The site examined here, on a transcriptional regulator from an unclassified Oleiphilus (possibly a single domain of it), posed a mixed chemical problem. Aromatic and aliphatic side chains lay among arginines and exposed backbone, so a binder had to cover nonpolar surface without leaving polar groups unpaired. The binder was a 122-residue nanobody, and both chains were numbered sequentially rather than by an antibody scheme. All structures and binding effects described here were computed, and none was measured.

Target sequence: MSIEIPVYMMRRPETCRTLGKGRTAFYNDISKGLMTPGVAITSRTVAWPSDEVFAVMKARIAGKSEAELKELVQNLLERRELGEA

Starting nanobody: QVQLQESGGGLVQPGGSLTLSCAASGYTSSIKATGWFRQAPGKENEGVAAIEIRSGSTTYADSVKGRFTISRDNAKDTVYLRMNSLKPEDTAIYYCASSLYDSYHEFAYAYWGQGTQVTVSS

Predicted starting complex, target first:
């Protein structure tokens, strides 16, 4: 029997902890295309789909290059626009 | 995927003017907001100005209100930052960024340019 965790919206503190990043490093990753941007929850708050956070974490654990991480992030953003996320 | 390219940076004297351009290419129909950010040496990024594409609503940092104007040429997918009355404290690398959301939150910006240097000194 396997248990699958549903996708949930992860706020910045949990996202940073999951990725092992401080706030500034996390911001820099987003600006460099190494992480997806937050989804706007309100005009002043953001959150990240948990499956995206784990996908990036897994790619880093696997030793993916910056180019591969950017490609992953681009694919994740395309999924958001198509409503598949 | 959206690519952004800044241009128009340079060296200018205090009180001078520059206009920065941000040309967007790729899947630009997905962009909901475009903004300018800047990073001075030894400082964190700060938002300068933003424009929401659908509404045309603009937002400015207090330090640049009345001196800077953000505008957009929808036909060319280009956003401009007209900077007047420049001061030495405006010296920074200026980045344009675009968001898939109608948001002014810095973490909602997905696509970033490479930056263009603006230097204000006598």
């Amino acid at each position: 029997m396997s248990i699958e965790i549903p996708v949930y919206m992860m706020r910045r503190p949990e996202t940073c902890r999951t990725l092992g990043k401080g706030r500034t490093a996390f911001y820099n990753d987003i600006s460099k295309g190494l992480m997806t941007p937050g989804v706007a929850i309100t005009s002043r708050t953001v959150a990240w789909p948990s499956d995206e956070v784990f996908a990036v974490m897994k790619a880093r654990i696997a030793g993916k290059s910056e180019a591969e991480l950017k490609e992953l992030v681009q694919n994740l953003l395309e999924r958001r626009e198509l409503g598949e996320a | 995927q959206v690519q952004l390219q800044e241009s128009g940076g340079g060296l200018v004297q205090p009180g001078g003017s520059l206009t920065l351009s941000c040309a967007a290419s790729g899947y630009t129909s997905s962009i909901k907001a475009t903004g300018w950010f800047r990073q001075a040496p030894g400082k964190e990024n700060e938002g300068v100005a933003a424009i929401e594409i659908r509404s045309g609503s603009t937002t400015y940092a207090d330090s640049v209100k009345g001196r800077f104007t953000i505008s957009r040429d929808n036909a060319k997918d280009t956003v401009y930052l007209r900077m007047n009355s420049l001061k030495p404290e405006d010296t920074a690398i200026y980045y344009c960024a675009s968001s898939l959301y109608d948001s002014y939150h810095e973490f909602a910006y997905a696509y970033w340019g490479q930056g263009t240097q603006v230097t204000v000194s006598s």

The starting design, which was the first lead, engaged the target mainly through its CDR3 loop. Its F107 lay among target R12, R23, F26, Y27, I30 and W48, while its Y101 and S103 hydrogen-bonded to target R80 and S43, respectively.

When introduced into this binder, Y111→K was predicted to impair binding. The tyrosine had only grazed target L77, and the mutant could not be placed reliably on the target, so the contacts did not explain the loss.

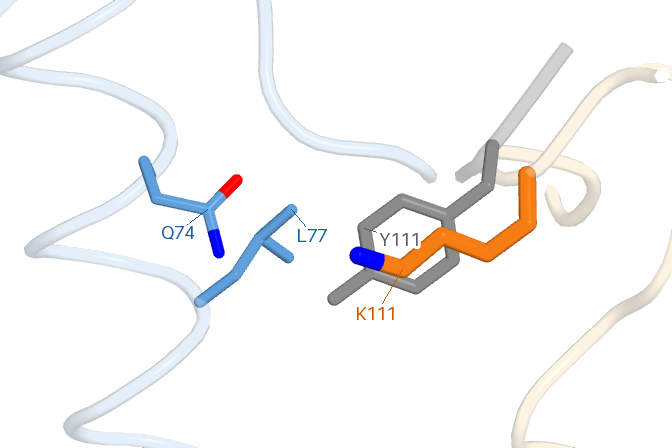
Y111→K beside target Q74 and L77, with the old side chain gray, the new one orange and target residues blue. Here and below, any dashes link polar atoms that lie close in one sampled model; the description keeps to bonds found in a majority of the models.

The mutant combining Y104→Q and F107→Q was modelled as strongly affinity-lowering. Y104 had rested against target S43, and F107 had filled the aromatic pocket. No dependable binding mode remained, plausibly because polar glutamine replaced a buried ring poorly, although the substitutions were not tested separately.

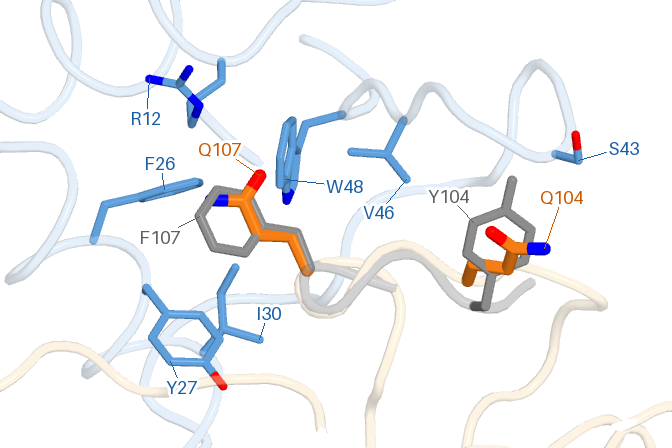
F107→Q and Y104→Q with target F26, Y27, S43 and W48.

The binder bearing S103→N and Y109→T fell far below the current lead in predicted binding. S103 had bonded to the backbone of target S43, whereas Y109 had only brushed target I30 and P37. The new complex was too uncertain to show which change mattered.

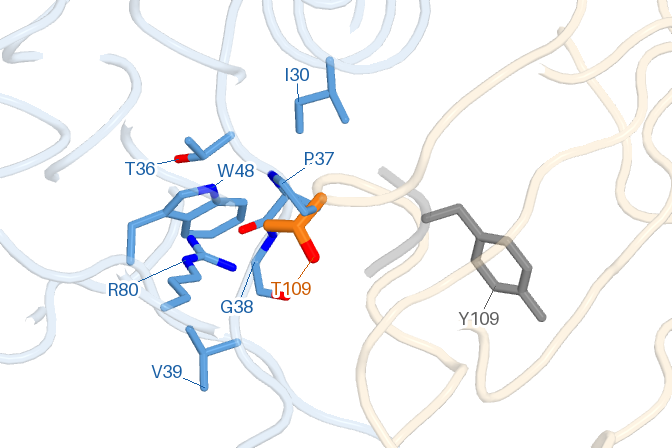
Y109→T, overlaid on the earlier pose, near target I30, P37 and W48.

Introducing Y101→H with Y109→G was expected to impair binding severely. Y101 had covered target V39 and A40 while reaching target R80. Histidine may have been too short for both roles, and glycine may have loosened the loop, but no reliable pose emerged to support either idea.

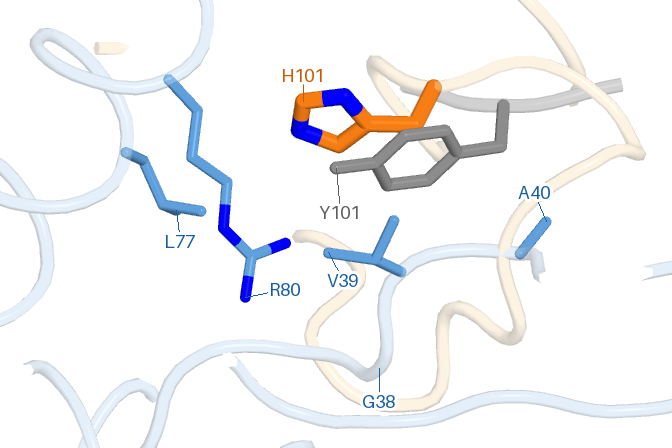
Y101→H, overlaid on the earlier pose, near target V39, A40 and R80.

Mutant H105→N was computed to be affinity-enhancing and became the current lead. Asparagine kept the histidine's contacts with target R44 and V46 and added a hydrogen bond to the R44 backbone. Its compact amide probably suited this exposed main chain better than the ring had.

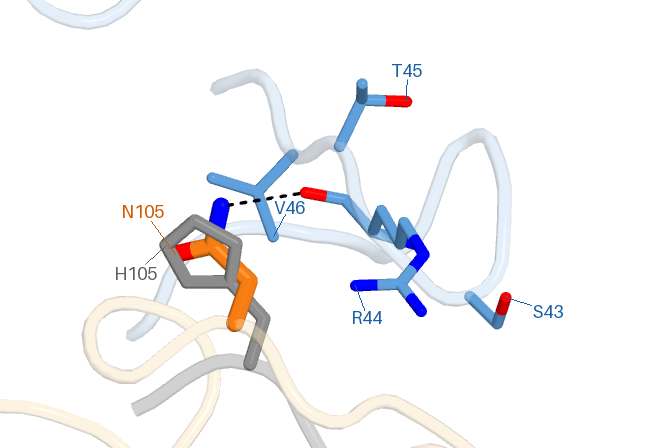
H105→N beside target S43, R44, T45 and V46.

The binder bearing Y101→I and A110→M greatly underperformed the current lead in the predictions. Methionine extended the alanine's contact with target P37 to I30 and L77. Isoleucine still covered target V39 and A40 but had no hydroxyl for R80, and binder S103 also lost its hydrogen bond. The added nonpolar contact apparently could not repay these polar losses.

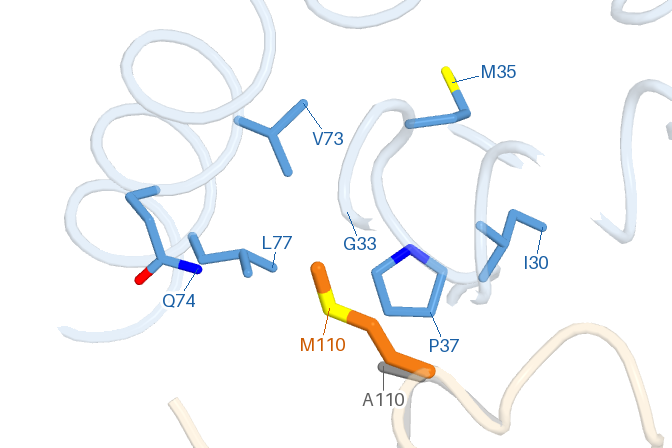
A110→M among target I30, P37 and L77.

Together, S103→L and Y104→H were predicted to weaken binding. Leucine lay against target A40 and S43 but lacked the serine's hydrogen bond. In the current lead Y104 touched target S43 and R44 and paired with the S43 backbone, whereas histidine held no stable contact. Binder E44 and Y111 gained bonds to target T24 and E81, but binder Y101 lost its bond to target R80 and N105 its packing against target R44.

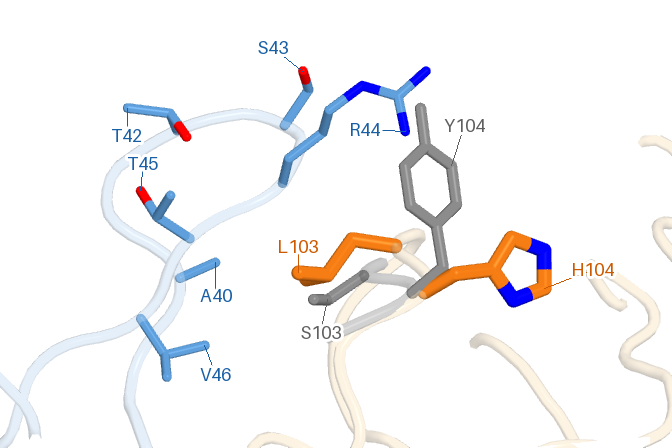
S103→L and Y104→H near target A40, S43 and R44.

The mutant with A108→S and Y109→D was modelled as sharply affinity-lowering and had no well-defined pose. Both original residues had made only marginal contacts, A108 with target P37, G38 and V46, and Y109 with target I30. Polar groups may have been costly beside this nonpolar patch, or the loop may have lost internal support.

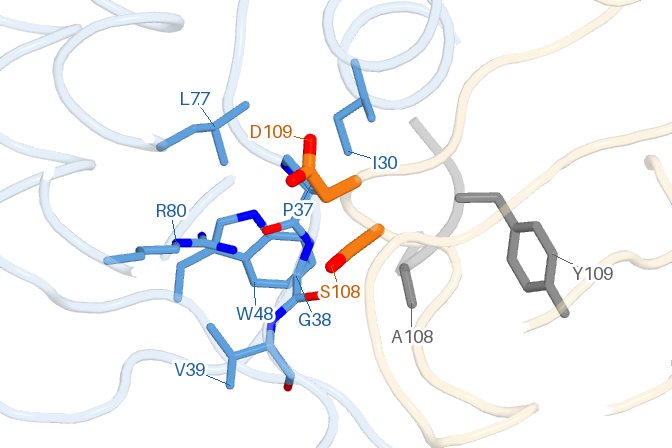
A108→S and Y109→D, overlaid on the earlier pose, near target I30, P37 and G38.

With S103→Q and A110→D, the binder was predicted to perform far worse than the current lead, and its placement became uncertain. Glutamine was perhaps too long to reproduce the serine's bond to target S43, while aspartate put a charge where a methyl group had met target P37.

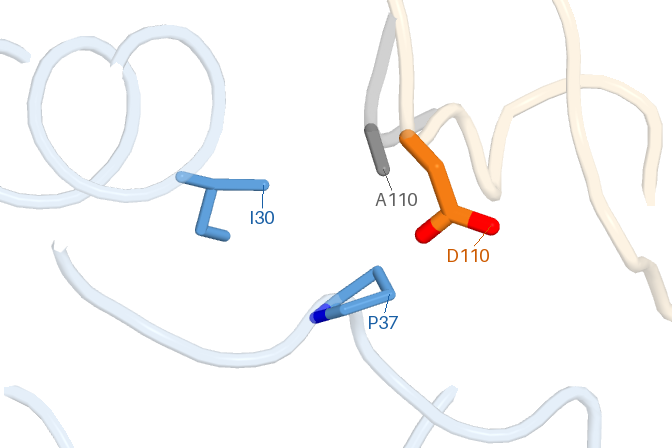
A110→D, overlaid on the earlier pose, beside target I30 and P37.

When introduced together, D102→N and F107→W greatly impaired computed binding and left no trustworthy complex. D102 had scarcely reached target A40 and S43, whereas F107 had been enclosed by the pocket. An oversized indole was therefore the likelier cause, though it was not tested alone.

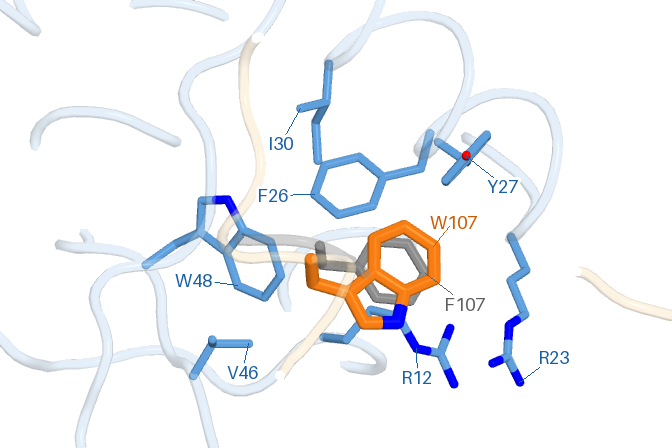
F107→W among target R12, R23, F26, Y27, I30 and W48.

The mutant carrying D102→Y and Y104→M was predicted to be affinity-enhancing, and both substitutions passed into the current lead. Y102 only skimmed target A40. M104 kept the backbone bond to target S43 but gave up the tyrosine's packing on S43 and R44, so the contacts left the gain unexplained.

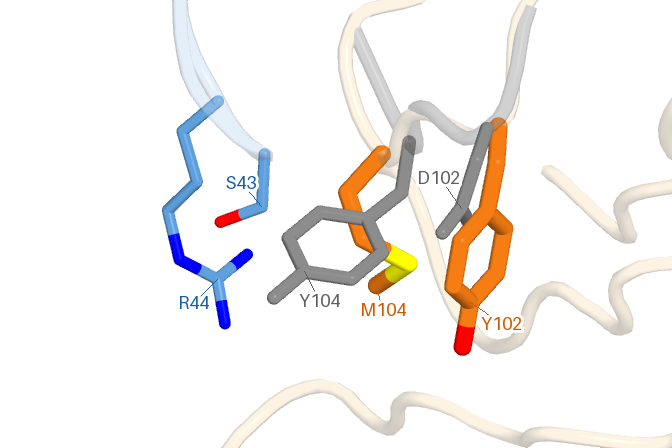
Y104→M and D102→Y with target S43 and R44.

The binder bearing Y101→N and N105→S trailed the current lead by a wide margin in modelled binding. N101 stayed against target V39 and A40 and bonded to the A40 backbone, but no longer reached G38 or R80. S105 lost the bond to target R44 and kept only faint contacts. Both replacements seemed too short for their predecessors' roles.

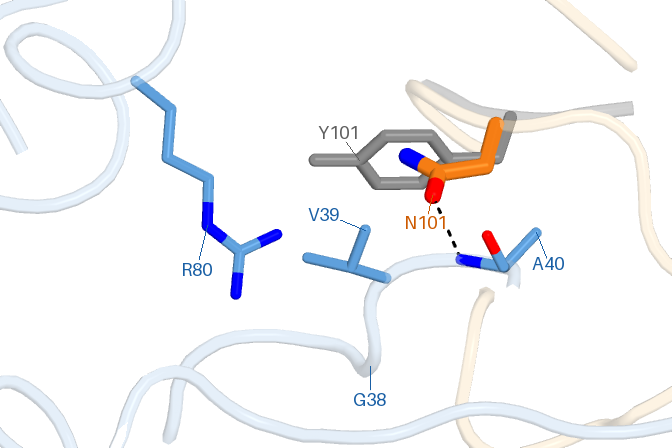
Y101→N beside target G38, V39, A40 and R80.

Introducing E106→Y and F107→A was expected to impair binding. Position 106 exchanged a salt bridge with target R23 for contact with target Y27, against which binder W112 no longer packed. Alanine preserved the backbone bond from position 107 to target G38 but touched only Y27 and W48 in the pocket, presumably leaving much of it empty.

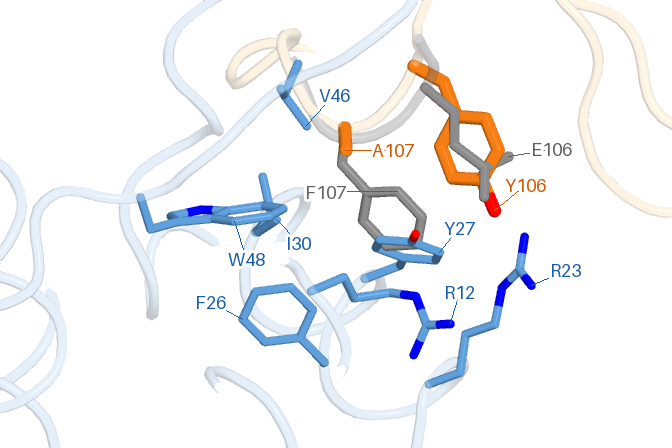
F107→A and E106→Y with target R23, F26, Y27 and W48.

The mutant with L100→F and E106→M was computed to be affinity-enhancing and became the current lead. Where leucine had barely reached target L77, phenylalanine rested on both L77 and P37. Methionine gave up the salt bridge to target R23 and lay against Y27. Broader nonpolar coverage probably helped, although neither substitution could be credited alone.

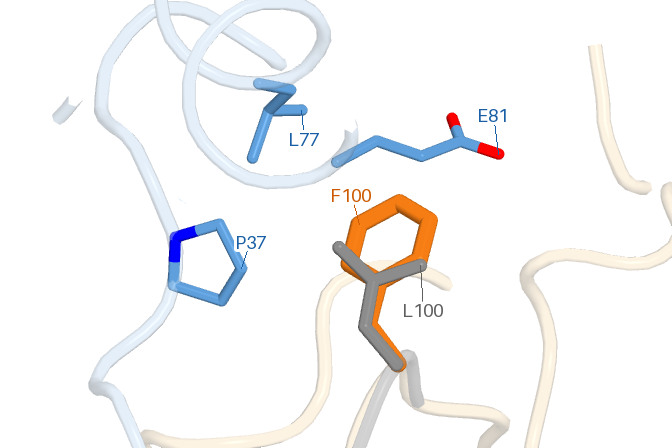
L100→F near target P37, L77 and E81.

The binder bearing S103→G alone underperformed the current lead in predicted binding. The serine's bond to target S43 vanished, as did those from binder Y101, M104 and N105 to target R80, S43 and R44. This spreading loss suggested that serine held the surrounding loop in position.

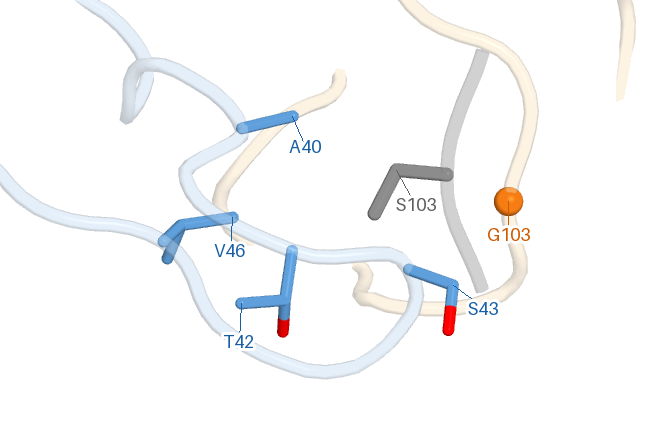
S103→G near target A40, T42, S43 and V46.

In combination, S103→R and N105→D were predicted to impair binding severely. Arginine bonded to the backbone of target T42 and S43, but aspartate, which lacks a donor amide, lost target R44 and retained only V46. Binder Y101 and M104 also lost their hydrogen bonds, and F100 left target P37, consistent with a displaced loop.

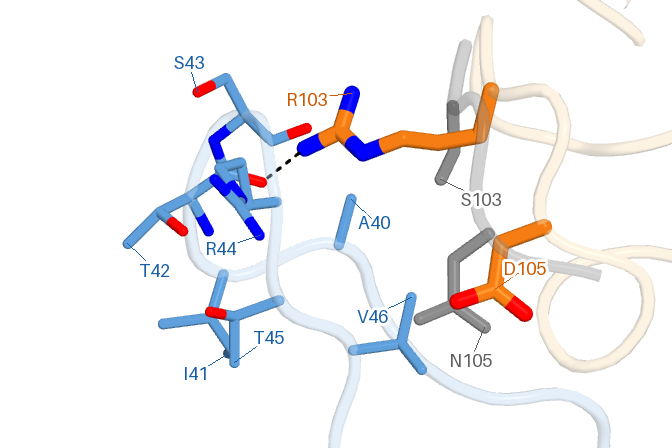
S103→R and N105→D beside target T42, S43, R44 and V46.

Mutant S30→K, in the binder's CDR1, was modelled as affinity-preserving and was not carried forward. Simple contact with target E81 became a salt bridge, whose attraction may have been offset by the cost of desolvating the charges.

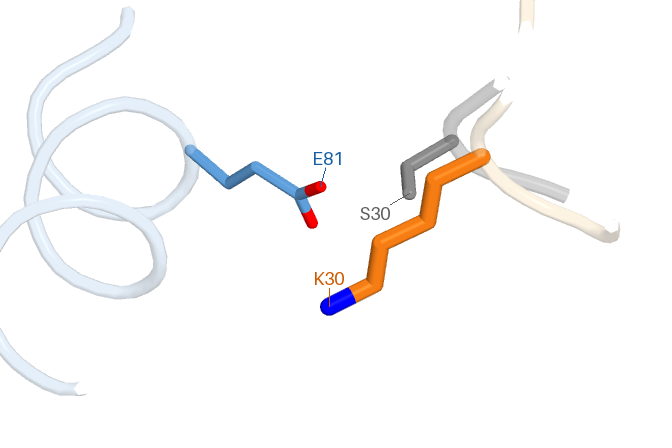
S30→K beside target E81.

The best design overall thus carried L100→F, D102→Y, Y104→M, H105→N and E106→M. It was predicted to bind far better than the starting nanobody, through a confidently modelled interface.

Final nanobody: QVQLQESGGGLVQPGGSLTLSCAASGYTSSIKATGWFRQAPGKENEGVAAIEIRSGSTTYADSVKGRFTISRDNAKDTVYLRMNSLKPEDTAIYYCASSFYYSMNMFAYAYWGQGTQVTVSS

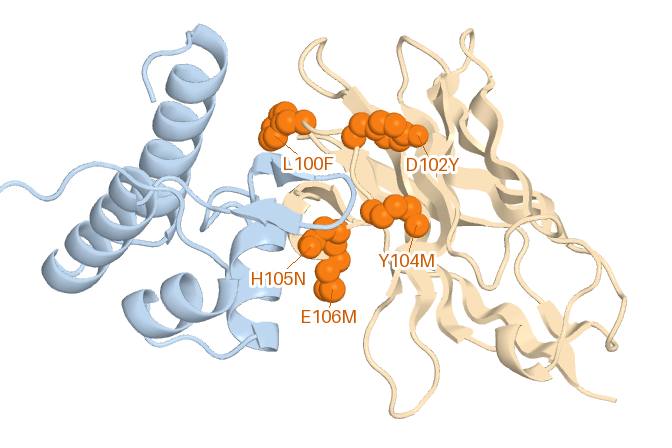
The final complex, with the target pale blue, the binder pale orange and the substituted side chains as orange spheres.

The predictions favored a binder that filled the target's aromatic pocket with F107 and met its polar groups with well-fitted partners: tyrosine at 101 for target R80, serine at 103 for the S43 backbone and asparagine at 105 for the R44 backbone. Around this core they favored nonpolar contact, with binder F100 and A110 on target P37 and binder M106 and W112 on target Y27. A charge at 106 was dispensable, and in the final complex framework E44 of the binder paired with target R23.

The predictions disfavored glycine at 103 and lysine at 111. They also disfavored every mutant that replaced Y101, F107, Y109 or A110, enlarged S103, or put serine or aspartate at 105, although that evidence came only from paired substitutions. New contacts brought no predicted gain when they came at the expense of the loop's existing hydrogen bonds.